User: The target is large ribosomal subunit protein uL22 from Gloeobacter violaceus: MADEVKAVARFIRMSPFKVRRILDQIRGRSYQDALIILQFMPHAATEPIKKVLESAAANAEHNFSLDRRALVVSTAFADGGPVLKRFRAGDRGRARPVRKRTSHITVAVRSTSEVE

The starting binder is a nanobody: QVQLVESGGGLVQPGGSLRLSCVASGFTSSTSSRIVYGWFRQAPGKEREGLSLILSGRGSSTSYSDSVKGRFTISRDNAKNTVYLQMNSLKPEDTAVYYCVAYLYGGYGITPYWGQGTQVTVSS

The predicted pose of the binder on its target:
């Protein structure tokens, strides 16, 4: 079994739940199909994932001389990152806590002789 | 020259069905099975919304947006270079211009080709 080539994006300001729903759409797909799926979805939700996927493919091509056309998304997952605690002005001067979830996104690709 | 021509639009009552067709021309037979087709729509005053994809390769898998999953079905006939969108249980909010798109893989890029669109109106 060929080794995976991965990329990681950390501290993405998006909840892991939302990220995982998008990752489920690309896991197991060819690199080119995954790019089309991500382009198809709303840009704001998919942009960090597209960047990680492209980085994994670039690593595979640059570091291991693999052909992007032969890559498959072999691993895709998200971990919960730090919860960013924010405050905004509330009634009568009280601060209201607001939570901003973050994610760490891992995408790995593998080359195979039969991607198509 | 690559061309996509949509047909099958029209006026339909809520709860009704329509089947859209999109005929692609200008692709070679060796590339026709590698094409990814999709459907988009755009209602007045709204952003273009992706509805469905039918992917190339083994298994020819499909993807749907949440707004149409379970109601719309994409299919393809590679021999005719035609993609279809079966739309069931239509609602007034489905009123839009529907566009066919074809994606052709390049070496390092993906080239989209768009049709001219067909109007779908869902009204009593």

How does it sit on the target?

Advisor: The structures and binding outcomes here are all predictions, with no measurements behind them. Numbering is sequential along each chain, not by an antibody scheme.

Binder V36, L53, Y103, Y105 and I110 gather around target I36. Binder L53 and L55 meet target I37, while L53 and the nanobody's own F40 rest against target F40. Binder S61 and Y105 hydrogen-bond to target R29 and D33, respectively, and binder D66 forms a salt bridge with target R21.

User: Call the best design so far the template. Does the Y105G mutant retain less affinity than the template?

Advisor: No, its predicted affinity is about the same, so the template stays. In CDR3, Y105 lies against target Q32 and I36 and bonds to D33, whereas glycine only grazes Q32. The tyrosine appears dispensable despite its contacts.

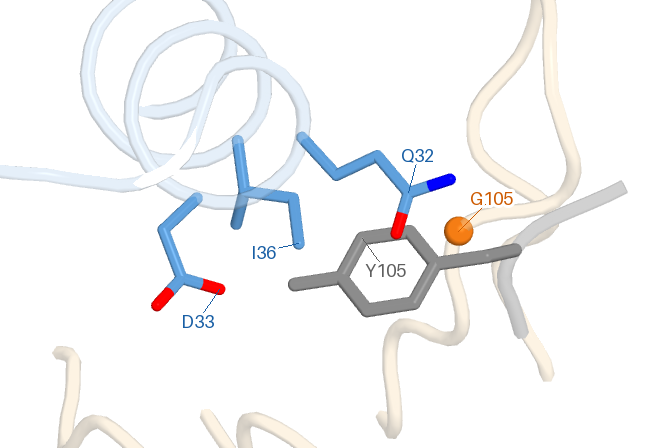
Y105G beside target Q32, D33 and I36, with the old side chain gray, the new residue orange and target residues blue. In every panel, a dashed line is a polar contact in that particular model; only those that persist from model to model count as bonds in the text.

User: Is G107S better, worse or the same for binding?

Advisor: About the same in the prediction, and it is not adopted. This CDR3 glycine brushes target Q32 and R69, and serine finds no lasting contact.

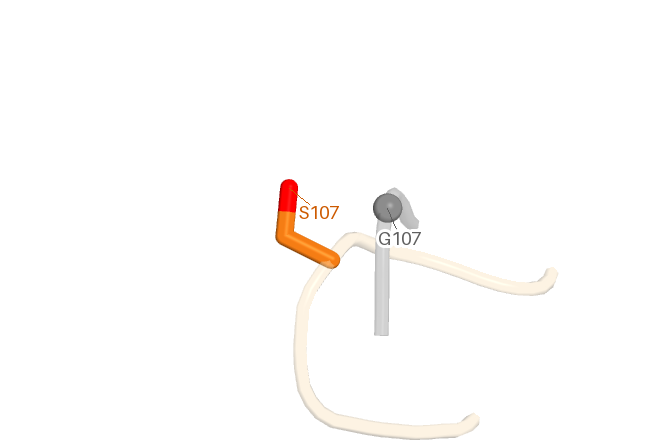
G107S, with no target residue near enough to show.

User: Does S56Y+Y105L bring about stronger binding?

Advisor: No, computed binding roughly matches the template, and neither mutation is kept. CDR2 position 56 only skims target D33 with either side chain. Leucine at 105 preserves the packing against target Q32 and I36 but gives up the hydrogen bond to D33.

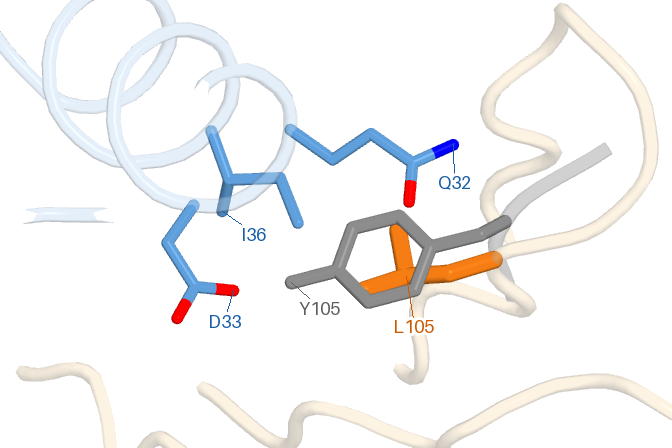
Y105L beside target Q32, D33 and I36.

User: How does binding shift, if at all, with S60G?

Advisor: It is not expected to shift appreciably, so S60 stays. Neither residue holds a contact with the target from this CDR2 position. Nearby, binder S63 gains a hydrogen bond to target Q25, without evident benefit.

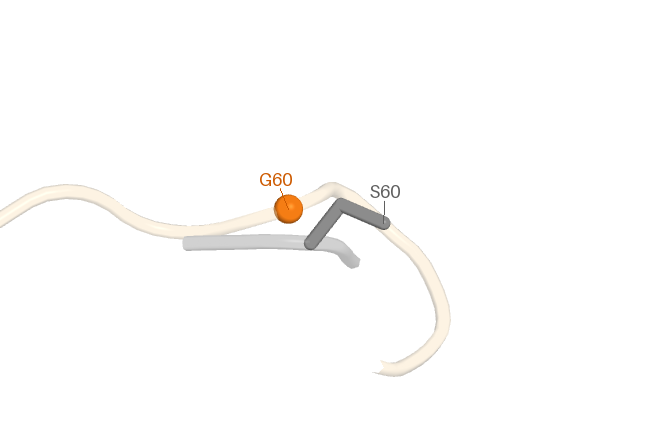
S60G, with no target residue within drawing distance.

User: Would you keep L55I or drop it?

Advisor: Either way, as modelled binding hardly moves, and the template retains leucine. The packing of this CDR2 residue moves from target I37 to D33, which looks like an even trade between side chains of equal size.

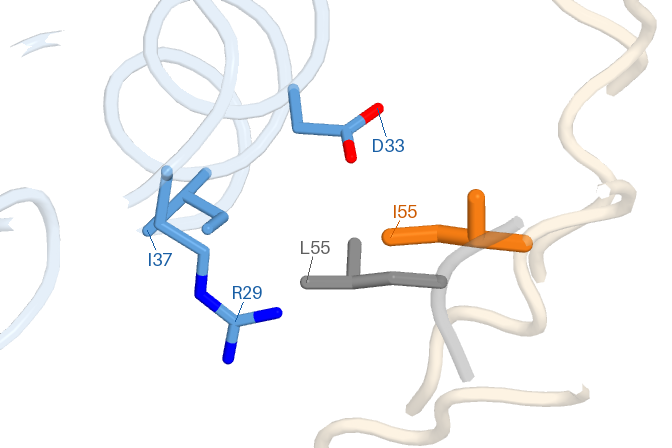
L55I beside target R29, D33 and I37.

User: Is binding preserved, improved or reduced following L55F?

Advisor: Improved, by prediction, and F55 joins the template. Phenylalanine keeps leucine's contact with target I37 and also reaches R29 and D33. Its broad ring probably covers both the hydrophobic residue and the carbon portions of the charged ones, a span that neither leucine nor isoleucine manages.

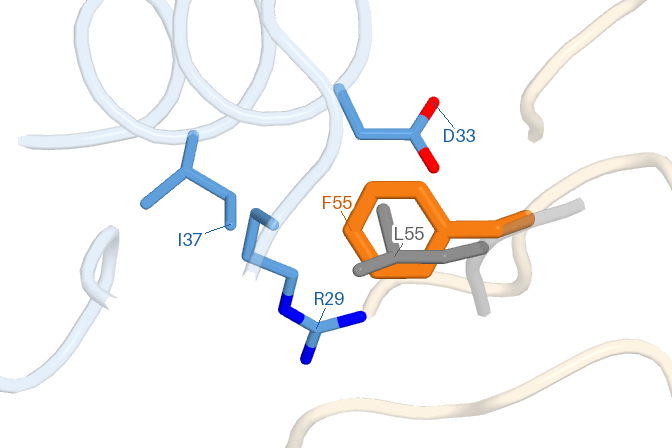
L55F beside target R29, D33 and I37.

User: Does the F55H mutant retain less affinity than this template?

Advisor: Yes, it is predicted to retain far less, so F55 stays. No reliable binding arrangement emerges, leaving nothing to compare with phenylalanine's packing against target R29, D33 and I37. Histidine is smaller and more polar, which suggests that a ring alone is not enough here.

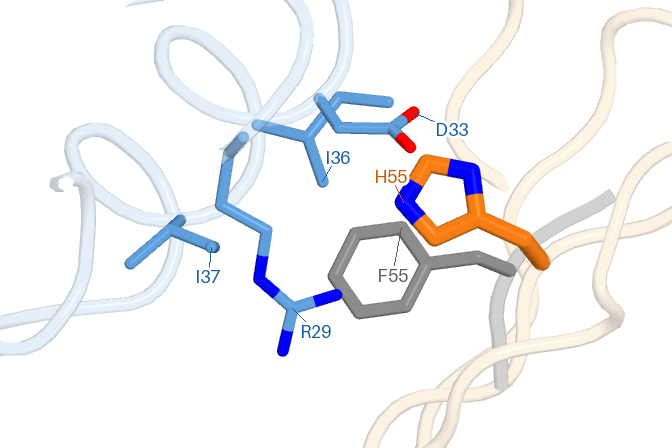
F55H laid onto the template's pose, beside target R29, D33, I36 and I37.

User: Is Y105F better, worse or the same as the template?

Advisor: Predicted binding is about the same, and the template is unchanged. The ring still lies against target Q32 and I36, but without its hydroxyl it cannot bond to D33. That bond again seems to contribute little.

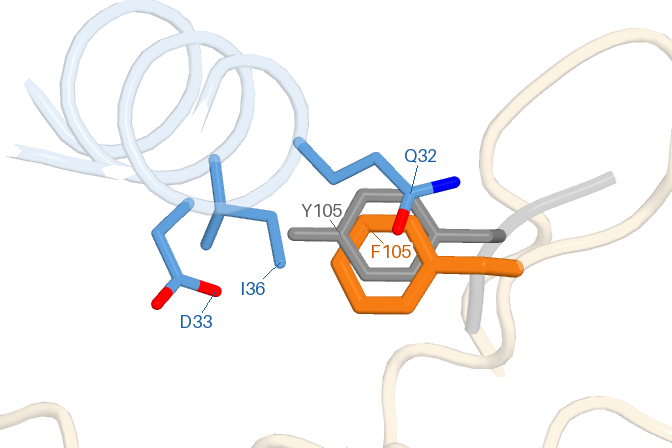
Y105F beside target Q32, D33 and I36.

User: Does Y105S bring about stronger binding?

Advisor: Yes, stronger binding is predicted, and S105 is carried forward. Serine stays against target Q32 while losing tyrosine's contacts with I36 and D33, so the contacts do not explain the gain. A small polar residue may suit the loop without being as flexible as glycine, though the glycine mutant also differs in lacking F55.

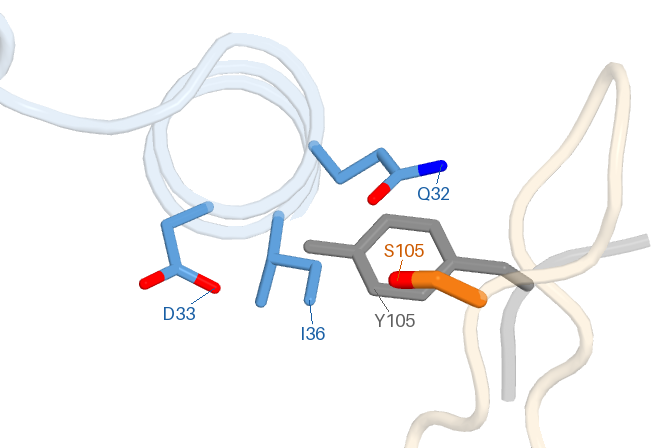
Y105S beside target Q32, D33 and I36.

User: How does binding shift, if at all, with L53I?

Advisor: It shifts downward in the prediction, so L53 remains. Both side chains reach from CDR2 to target I36, I37 and F40, and binder Y103 even gains contact with target F40. The contacts leave the loss unexplained, but isoleucine branches closer to the backbone and may fit this patch less comfortably.

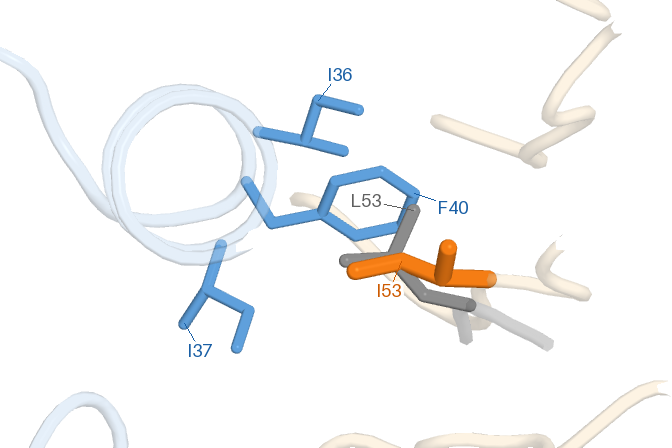
L53I beside target I36, I37 and F40.

User: Would you keep F55E or drop it?

Advisor: Drop it, as predicted binding suffers greatly. The mutant cannot be placed on the target with confidence. Glutamate might seem a partner for target R29, but it removes the ring covering I37 and would put a negative charge near D33. As with histidine, the likely lesson is that this position needs a nonpolar side chain.

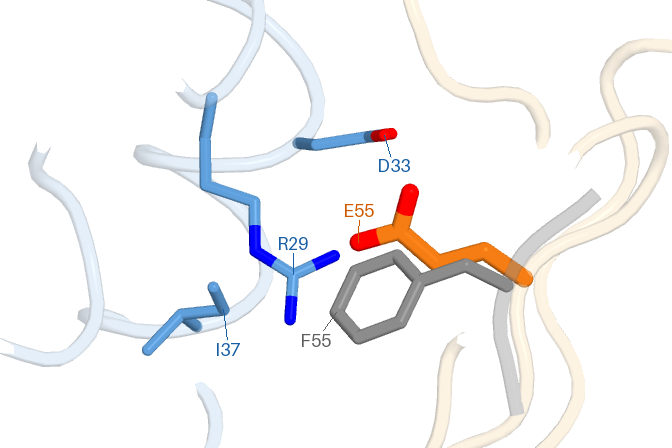
F55E laid onto the template's pose, beside target R29, D33 and I37.

User: Is binding preserved, improved or reduced following S61Y?

Advisor: Reduced, as modelled, so S61 stays. This CDR2 serine hydrogen-bonds to target R29, whereas tyrosine leans against R29 and bonds to target Q25. Binder F55 also loses its contact with R29, and binder D66 its salt bridge to target R21. The added bulk seems to disrupt more than it supplies.

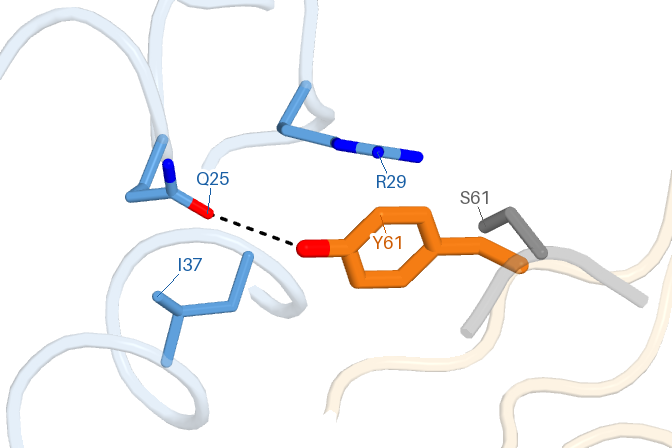
S61Y beside target Q25, R29 and I37.

User: Does the P112E mutant retain less affinity than the template?

Advisor: No, it is expected to hold more, and E112 enters the template. The CDR3 proline has no stable contact with the target, while glutamate rests against target Q39 and hydrogen-bonds to it. A carboxylate is a good acceptor for glutamine's amide, which plausibly outweighs the loss of a contact between binder I110 and target Q32.

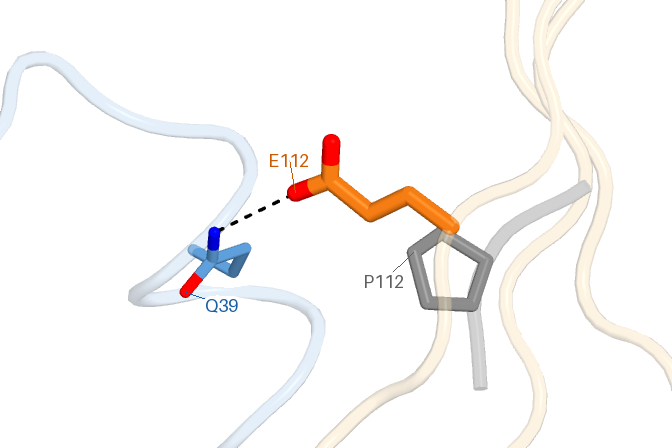
P112E beside target Q39.

User: Is Y103F better, worse or the same for binding?

Advisor: Worse in the prediction, so Y103 is retained. This CDR3 tyrosine touches target I36 and Q39, but phenylalanine keeps only I36, and binder E112 stops packing against Q39 too. The hydroxyl may help organize the interface around Q39.

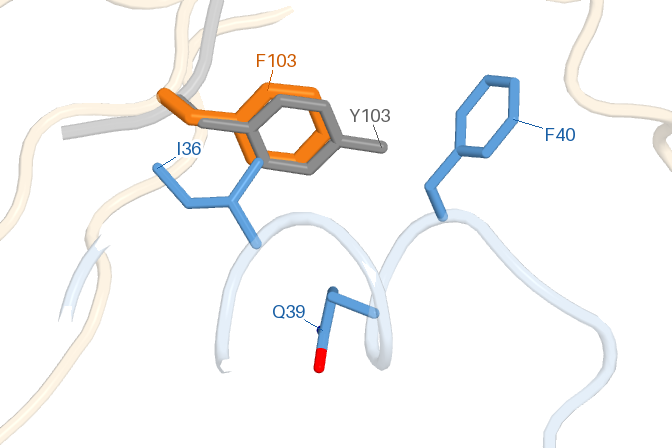
Y103F beside target I36, Q39 and F40.

User: Does S32F bring about stronger binding?

Advisor: No, computed binding is about level with the template, which keeps S32. Neither side chain settles against the target from this CDR1 position, so the added ring apparently has nothing to cover.

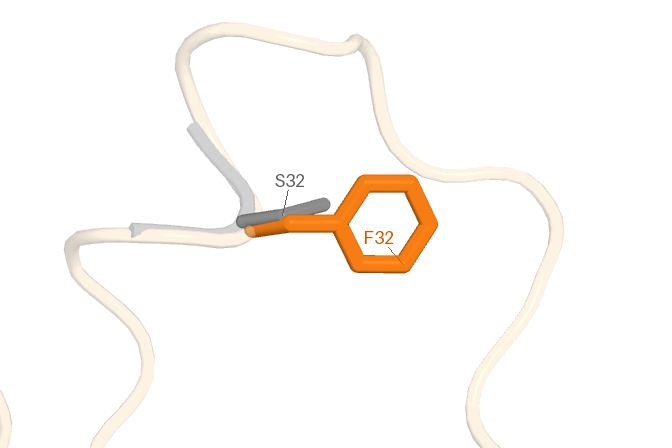
S32F, with no target residue close enough to appear.

User: How does binding shift, if at all, with G106A+G107Y?

Advisor: Predicted binding shifts upward, and both CDR3 mutations are kept. Position 106, previously without a steady partner, gains a backbone hydrogen bond to target Q32. G107 only brushes target Y31, Q32, R68 and R69, whereas tyrosine lies against E61, R68 and R69 and hydrogen-bonds to E61 and the backbone of R68.

A ring with a polar tip plausibly suits these long, charged side chains, and replacing glycines may steady the loop. The mutations come together, so neither can take the credit alone.

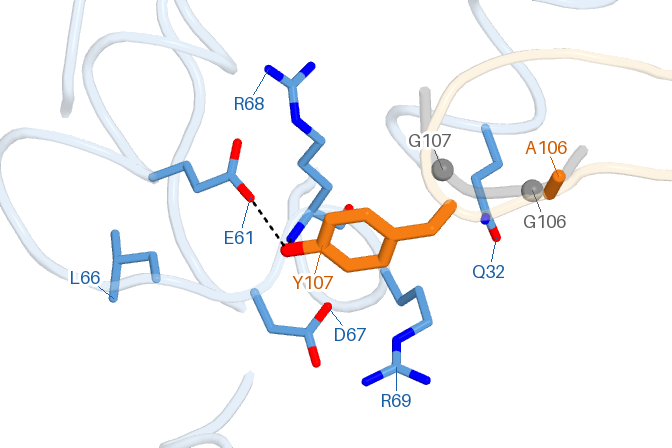
G106A+G107Y beside target Q32, E61, R68 and R69.

User: Which design is best overall?

Advisor: The one carrying L55F+Y105S+G106A+G107Y+P112E, which has a confidently modelled interface and is predicted to bind far better than the start: QVQLVESGGGLVQPGGSLRLSCVASGFTSSTSSRIVYGWFRQAPGKEREGLSLIFSGRGSSTSYSDSVKGRFTISRDNAKNTVYLQMNSLKPEDTAVYYCVAYLSAYYGITEYWGQGTQVTVSS

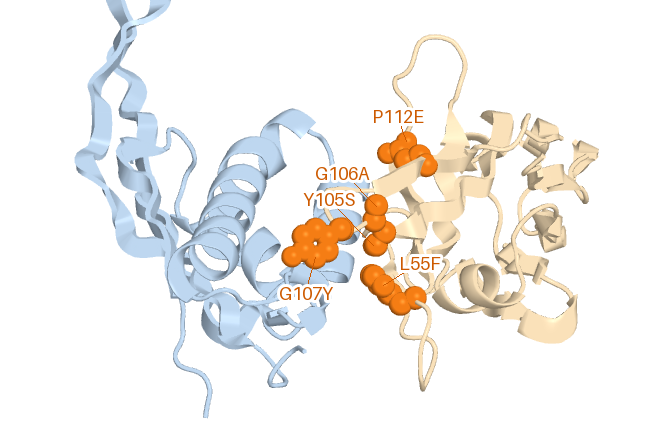
The final complex, with the target pale blue, the binder pale orange and side chains that differ from the start as orange spheres.

User: What does this target want from a binder?

Advisor: The predictions favor hydrophobic cover over target L35, I36, I37 and F40, supplied by binder V36, F40, L53, F55, Y103 and I110. Among the residues tried, that means leucine at 53, a large nonpolar ring at 55 and tyrosine with its hydroxyl at 103.

Around that core, they favor polar partners: a small S61 for target R29, D66 for target R21 and E112 for target Q39. In CDR3, serine at 105 sits against target Q32, and the A106 and Y107 pair engages target Q32, E61, R68 and R69 alongside binder Y108.

They argue most strongly against histidine or glutamate at binder position 55, and also against isoleucine at 53, bulky tyrosine at 61 and phenylalanine at 103. Mutations that stay out of the target's reach, as at binder positions 32 and 60, offer no predicted gain.